The binder covered a mostly helical surface of a YerC/YecD family TrpR-related protein from Atopobiaceae, where small polar side chains lay among hydrophobic and basic ones. The target sequence may represent a single domain, and the design was a 91-residue minibinder.

Target: MAQASGDMTSRTGRRLCAALSMLGDADEARALLVDLCTPGELADLAQRLEVATLLSEGQSYVAVSAATGASSTTVSRVSKCLLHGAGGYKIVLGRLDERATSHPGGVAEAGLDQGAAAYPGENAAHRPSAEVAAR

Starting design: SGFTPQEEEENRKGEAIAEAHGLEALAEEFQRKLLEVKAAGASDADAIMQREFKEFLEELWQKSQAKGISDEDYEFILARPLNFEKAVVHA

The binder's fourth helix ran along this surface, from the target's Tyr61, Val62 and Ser65, past Ser72, Thr73 and Ser76, to Arg77 and Lys80. Its third helix reached the target's Tyr61, Lys80 and His84, and its first touched Thr73. All structures and effects described here came from computer prediction, and none was measured. Each round changed the best design so far, called the baseline, and was compared with it.

## Round 1: position 83

Asn83Val sent predicted affinity down sharply. In the binder's fourth helix, Asn83 had hydrogen-bonded to the target's Ser72, and the variant could not be placed reliably on the target. Valine has no polar group to offer a serine, and its branched side chain suits helices poorly, so either property may have mattered.

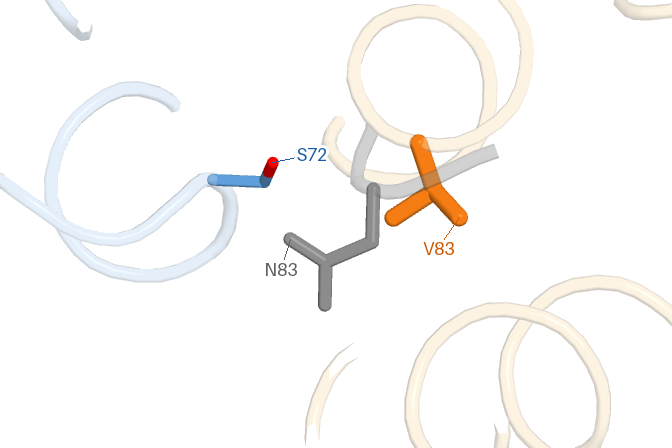
Asn83Val beside the target's Ser72, with the old side chain in gray, the new one in orange and target residues in blue. Only one of the repeated predictions is pictured each time, with dashes for its possible hydrogen bonds; the text follows the consensus of the predictions, so the two can differ.

## Round 2: position 61

With Trp61Tyr, in the third helix, predicted affinity fell. The tryptophan had lain against the target's Lys80 and His84 and hydrogen-bonded to the histidine. Tyrosine touched both but lacked that bond, and the binder's Glu75 lost its salt bridge to Lys80. The smaller ring probably supported this edge of the interface less well.

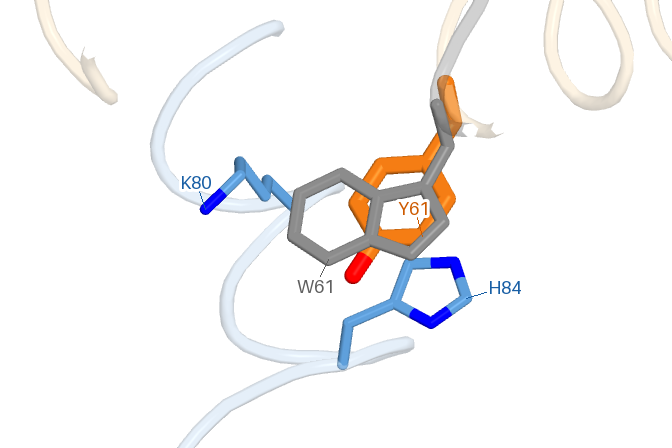
Trp61Tyr with the target's Lys80 and His84.

## Round 3: position 57

Leu57Arg raised predicted affinity. From the third helix, leucine had touched only the target's Tyr61. Arginine kept that contact, added a hydrogen bond to the tyrosine and extended to the target's Leu83. Its long aliphatic stem and polar tip seemed to suit this mixed patch, even though the binder's Glu75 gave up its salt bridge to the target's Arg77. This variant became the baseline.

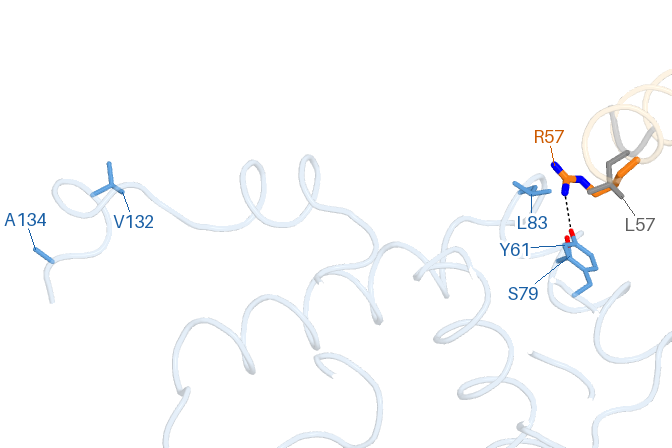
Leu57Arg with target residues including Tyr61, Ser79 and Leu83.

## Round 4: position 61

Predicted affinity dropped steeply with Trp61Leu. Where tryptophan had covered the target's Lys80 and His84, leucine reached only Lys80. The binder's Glu75 traded its salt bridge with Lys80 for one with Arg77, while its Arg57 and Leu82 lost touch with the target's Leu83 and Val75, respectively. Together with the tyrosine result, this suggested that a broad ring was needed to span the site.

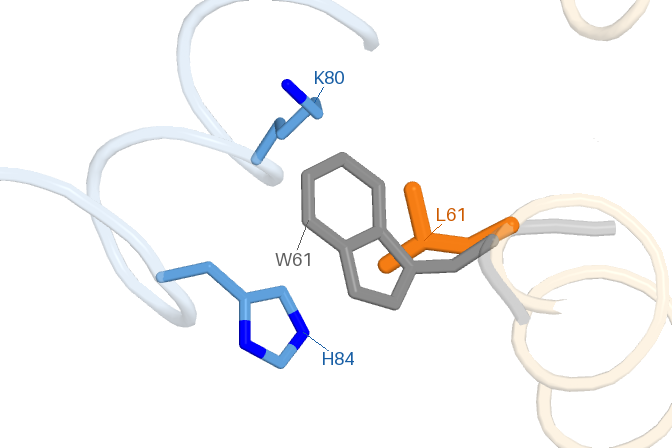
Trp61Leu with the target's Lys80 and His84.

## Round 5: positions 10 and 79

Glu10Ser/Ala79Gln produced a large fall in predicted affinity, and no dependable binding pose emerged. Glu10, in the first helix, had hydrogen-bonded to both the side chain and backbone of the target's Thr73. Ala79, in the fourth, had sat against the target's Ser72 and Thr73. Serine may have been too short, or glutamine too bulky, but the two effects could not be separated.

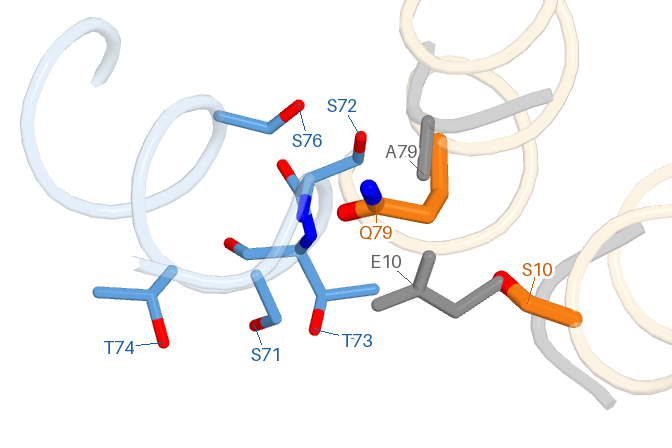
Glu10Ser/Ala79Gln laid onto the baseline pose, near the target's Ser71, Ser72, Thr73 and Ser76.

## Round 6: positions 82 and 85

After Leu82Phe/Glu85Ser, both in the fourth helix, predicted affinity was much lower. Phenylalanine touched the same target residues as leucine had: Tyr61, Val62, Ser72 and Val75. Serine only grazed the target's Val62, against which Glu85 had rested, and the binder's Glu10 picked up contacts with Ser72. A poorly fitting ring or reduced cover of Val62 might have contributed, but the contacts did not explain so large a loss.

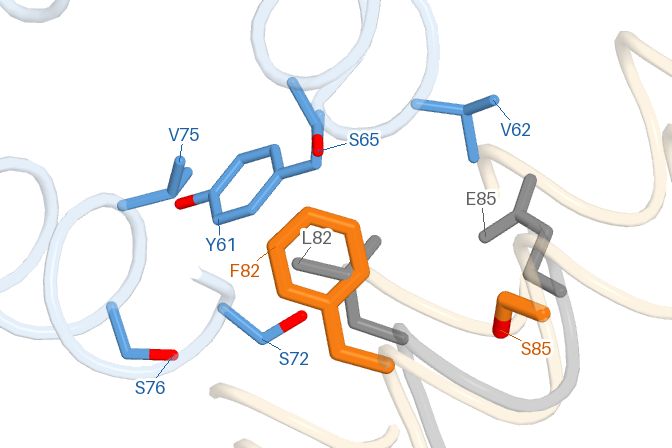
Leu82Phe/Glu85Ser among target residues including Tyr61, Val62, Ser72 and Val75.

## Round 7: positions 10 and 74

Glu10Leu/Tyr74Leu lowered predicted affinity greatly. The model found no convincing arrangement for the complex. Leucine could not reproduce the hydrogen bonds from Glu10 to the target's Thr73, and the second change removed a fourth-helix ring that had lain against the target's Lys80. Aromatic faces pair well with lysine side chains, so either loss was a plausible cause.

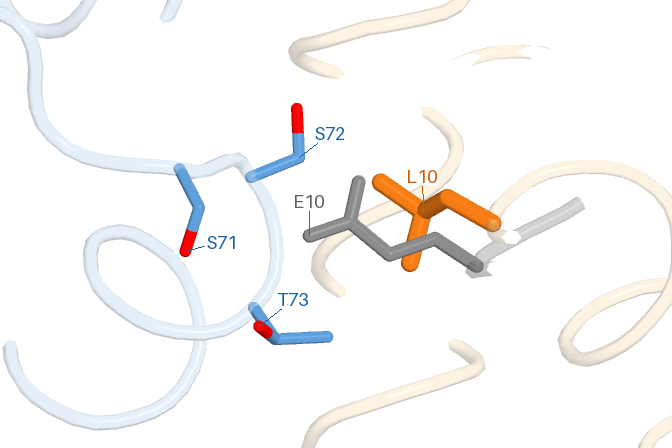
Glu10Leu laid onto the baseline pose, beside the target's Ser71, Ser72 and Thr73.

## Round 8: position 75

Glu75Lys brought a severe drop in predicted affinity. This fourth-helix glutamate had contacted the target's Ser76 and Arg77 and formed a salt bridge with Lys80. With lysine, the binder's placement became uncertain. The likeliest reading was electrostatic, since a positive charge had replaced a negative one beside two basic target residues.

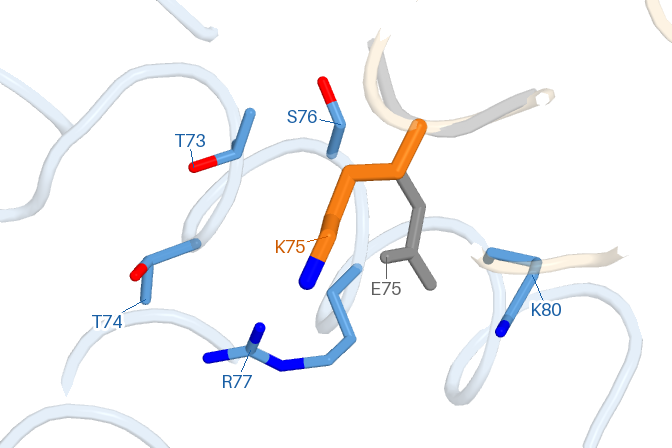
Glu75Lys laid onto the baseline pose, near the target's Ser76, Arg77 and Lys80.

## Round 9: positions 10 and 53

Predicted affinity fell a long way with Glu10Ala/Phe53Tyr, and the variant had no trustworthy pose. Alanine removed the carboxylate that had bonded to the target's Thr73. Tyrosine added a hydroxyl to a third-helix ring that had rested on the target's Tyr61. The first was the more drastic change chemically, but neither was tested alone.

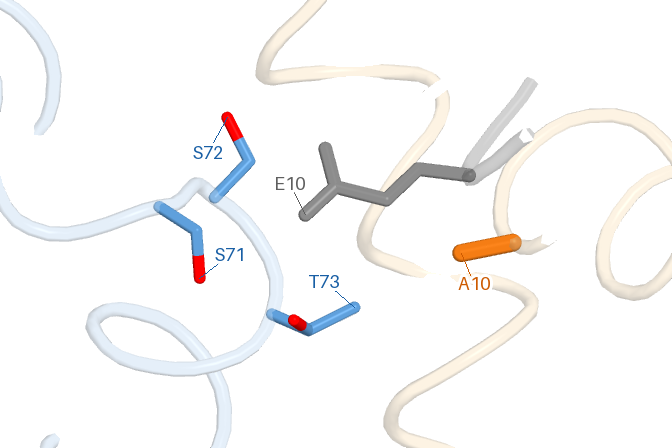
Glu10Ala laid onto the baseline pose, beside the target's Ser71, Ser72 and Thr73.

## Round 10: positions 10 and 78

Glu10Asp/Leu78Tyr left predicted affinity about level. The shorter aspartate still touched the target's Thr73 but made neither hydrogen bond. In the fourth helix, tyrosine lay against the target's Ser76, as leucine had.

The binder also shifted. Its Glu75 and Leu82 made new contacts with Ser76, and its Lys86 met the target's Tyr61. Meanwhile, Phe53 left that tyrosine, Arg57 lost its hydrogen bond to it, and Lys86 lost its bond to the target's Ser65. Gains and losses may have balanced, and the Thr73 hydrogen bonds were evidently dispensable in this arrangement. The baseline stayed as it was.

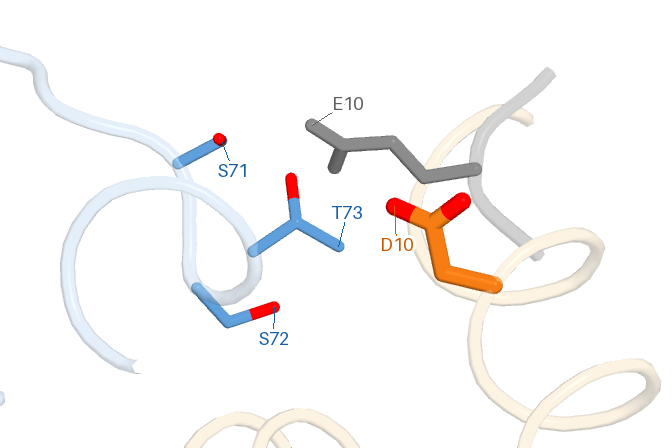
Glu10Asp beside the target's Ser71, Ser72 and Thr73.

## Round 11: position 78

Leu78Gly reduced predicted affinity. Glycine hardly reached the target's Ser76, and the binder's Arg57, Asp71 and Glu75 lost packing against Leu83, Lys80 and Ser76, respectively. New contacts appeared, including hydrogen bonds from the binder's Gln50 and Glu58 to the target's Gly58 backbone and His84, but did not compensate. Since tyrosine had been tolerated in the previous pair, the site probably needed bulk, and glycine may also have loosened the helix.

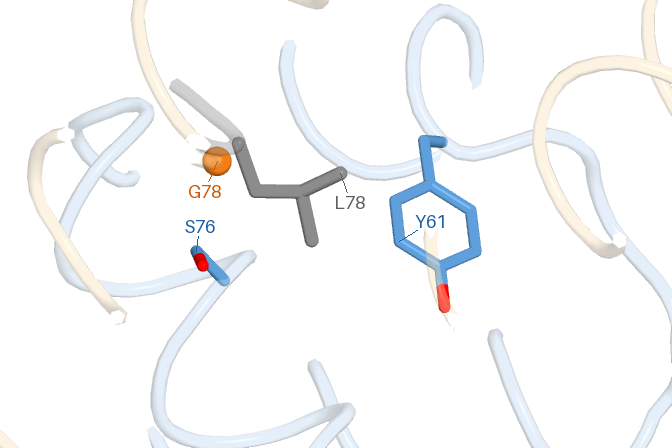
Leu78Gly with the target's Tyr61 and Ser76.

## Round 12: positions 10 and 61

For Glu10Trp/Trp61Leu, the fall in predicted affinity was large, and the complex could not be modelled with confidence. A bulky ring replaced the carboxylate at the target's Thr73, while the ring covering its Lys80 and His84 was removed. Trp61Leu had been very costly on its own, so this round said little about tryptophan at position 10.

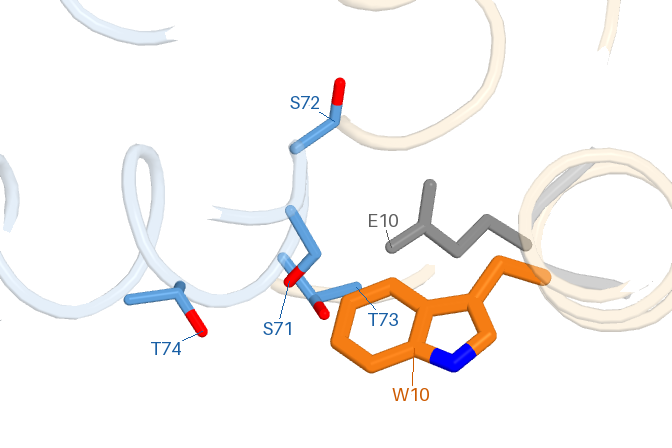
Glu10Trp laid onto the baseline pose, near the target's Ser71, Ser72, Thr73 and Thr74.

## Round 13: position 82

Leu82Arg cut predicted affinity drastically. Leucine had nestled among the target's Tyr61, Val62, Ser72 and Val75, and the arginine variant had no credible binding position. This largely hydrophobic site probably could not accommodate a long, charged side chain. The earlier phenylalanine result also fitted a need for a compact residue, although a second change had accompanied it.

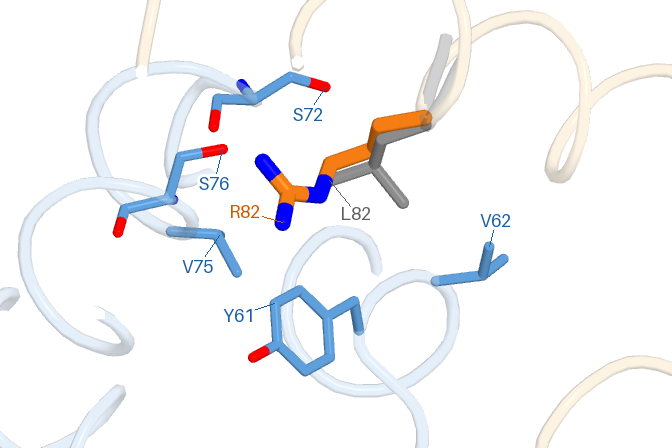
Leu82Arg laid onto the baseline pose, among the target's Tyr61, Val62, Ser72, Val75 and Ser76.

## Round 14: position 53

With Phe53Lys, predicted affinity plunged. Phenylalanine had packed against the target's Tyr61, whereas the lysine variant gave no reliable interface to inspect. A flexible, charged chain was presumably a poor substitute for a flat hydrophobic face, either against the tyrosine or within the binder's own fold.

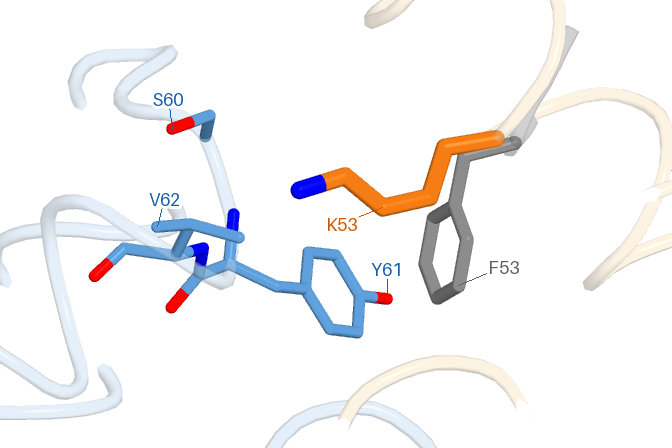
Phe53Lys laid onto the baseline pose, beside the target's Ser60, Tyr61 and Val62.

## Round 15: positions 33 and 53

Predicted affinity rose with Lys33Arg/Phe53Trp. Position 33, in the second helix, had no consistent contact with the target before or after. Trp53 remained against the target's Tyr61, and the binder's Leu78 now touched that tyrosine too. The binder's Gln50 gained a hydrogen bond to the backbone of the target's Gly58, and Glu75 gained a backbone hydrogen bond with Ser76. The larger ring may have improved the seating around Tyr61, but its effect was not isolated from that of Arg33. Both changes entered the baseline.

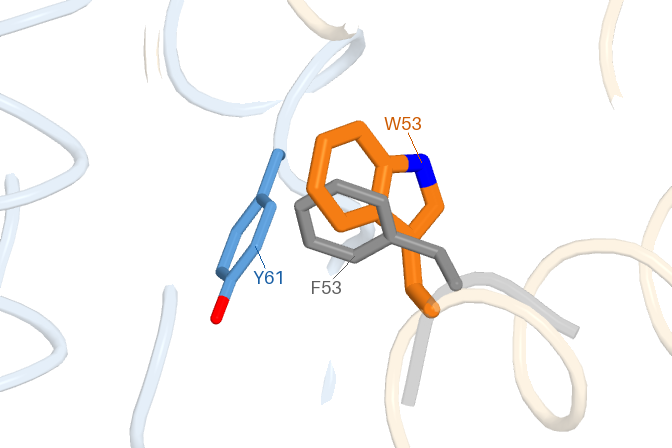
Phe53Trp against the target's Tyr61.

## Round 16: position 86

Lys86Glu led to a fall in predicted affinity. Near the end of the fourth helix, lysine had hydrogen-bonded to the target's Ser65 and Ser72. Glutamate kept a bond to Ser65, lost the one to Ser72 and settled against Val62 as the binder moved. Lysine's longer reach and donor group seemed better suited to linking the two serines.

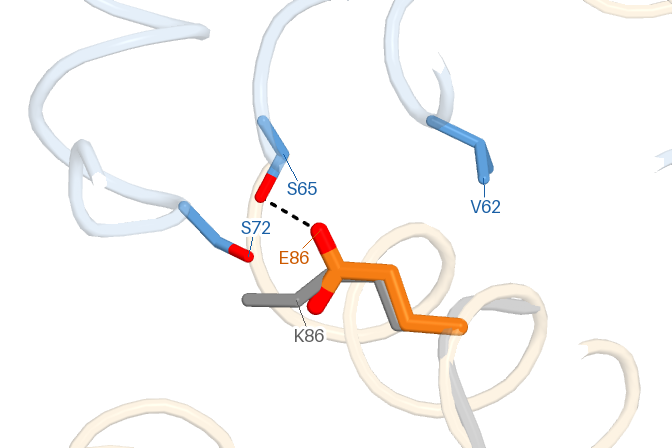
Lys86Glu with the target's Val62, Ser65 and Ser72, the old binder laid onto the new pose.

## What the target wanted

The best design was the baseline from round 15, carrying Lys33Arg/Phe53Trp/Leu57Arg. Its predicted affinity was far above that of the start, and its interface was modelled with confidence.

Final design: SGFTPQEEEENRKGEAIAEAHGLEALAEEFQRRLLEVKAAGASDADAIMQREWKEFREELWQKSQAKGISDEDYEFILARPLNFEKAVVHA

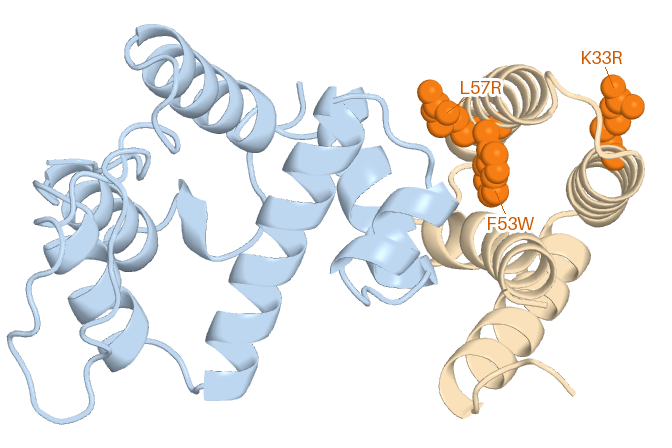
The final complex, with the target in pale blue, the binder in pale orange and the side chains that differ from the start as orange spheres.

The predictions favored a fourth helix with closely matched side chains. These were leucine at 82 for the site formed by the target's Tyr61, Val62 and Val75, a substantial side chain at 78 over Ser76, and an acid at 75 facing Lys80. Asn83 and Lys86 supplied hydrogen bonds to the target's Ser72, with the lysine also reaching Ser65.

On the third helix, they favored a large aromatic at 53 against the target's Tyr61 and tryptophan at 61 across Lys80 and His84. Arginine was preferred to leucine at 57, where it still reached the target's Leu83 in the final model, though its hydrogen bond to Tyr61 had gone. An acid at binder position 10, beside the target's Thr73, looked the safest choice, but every change there had come paired with another.

The models argued against positive charge at binder positions 53, 75 and 82, smaller residues at 61, glycine at 78, valine at 83 and glutamate at 86.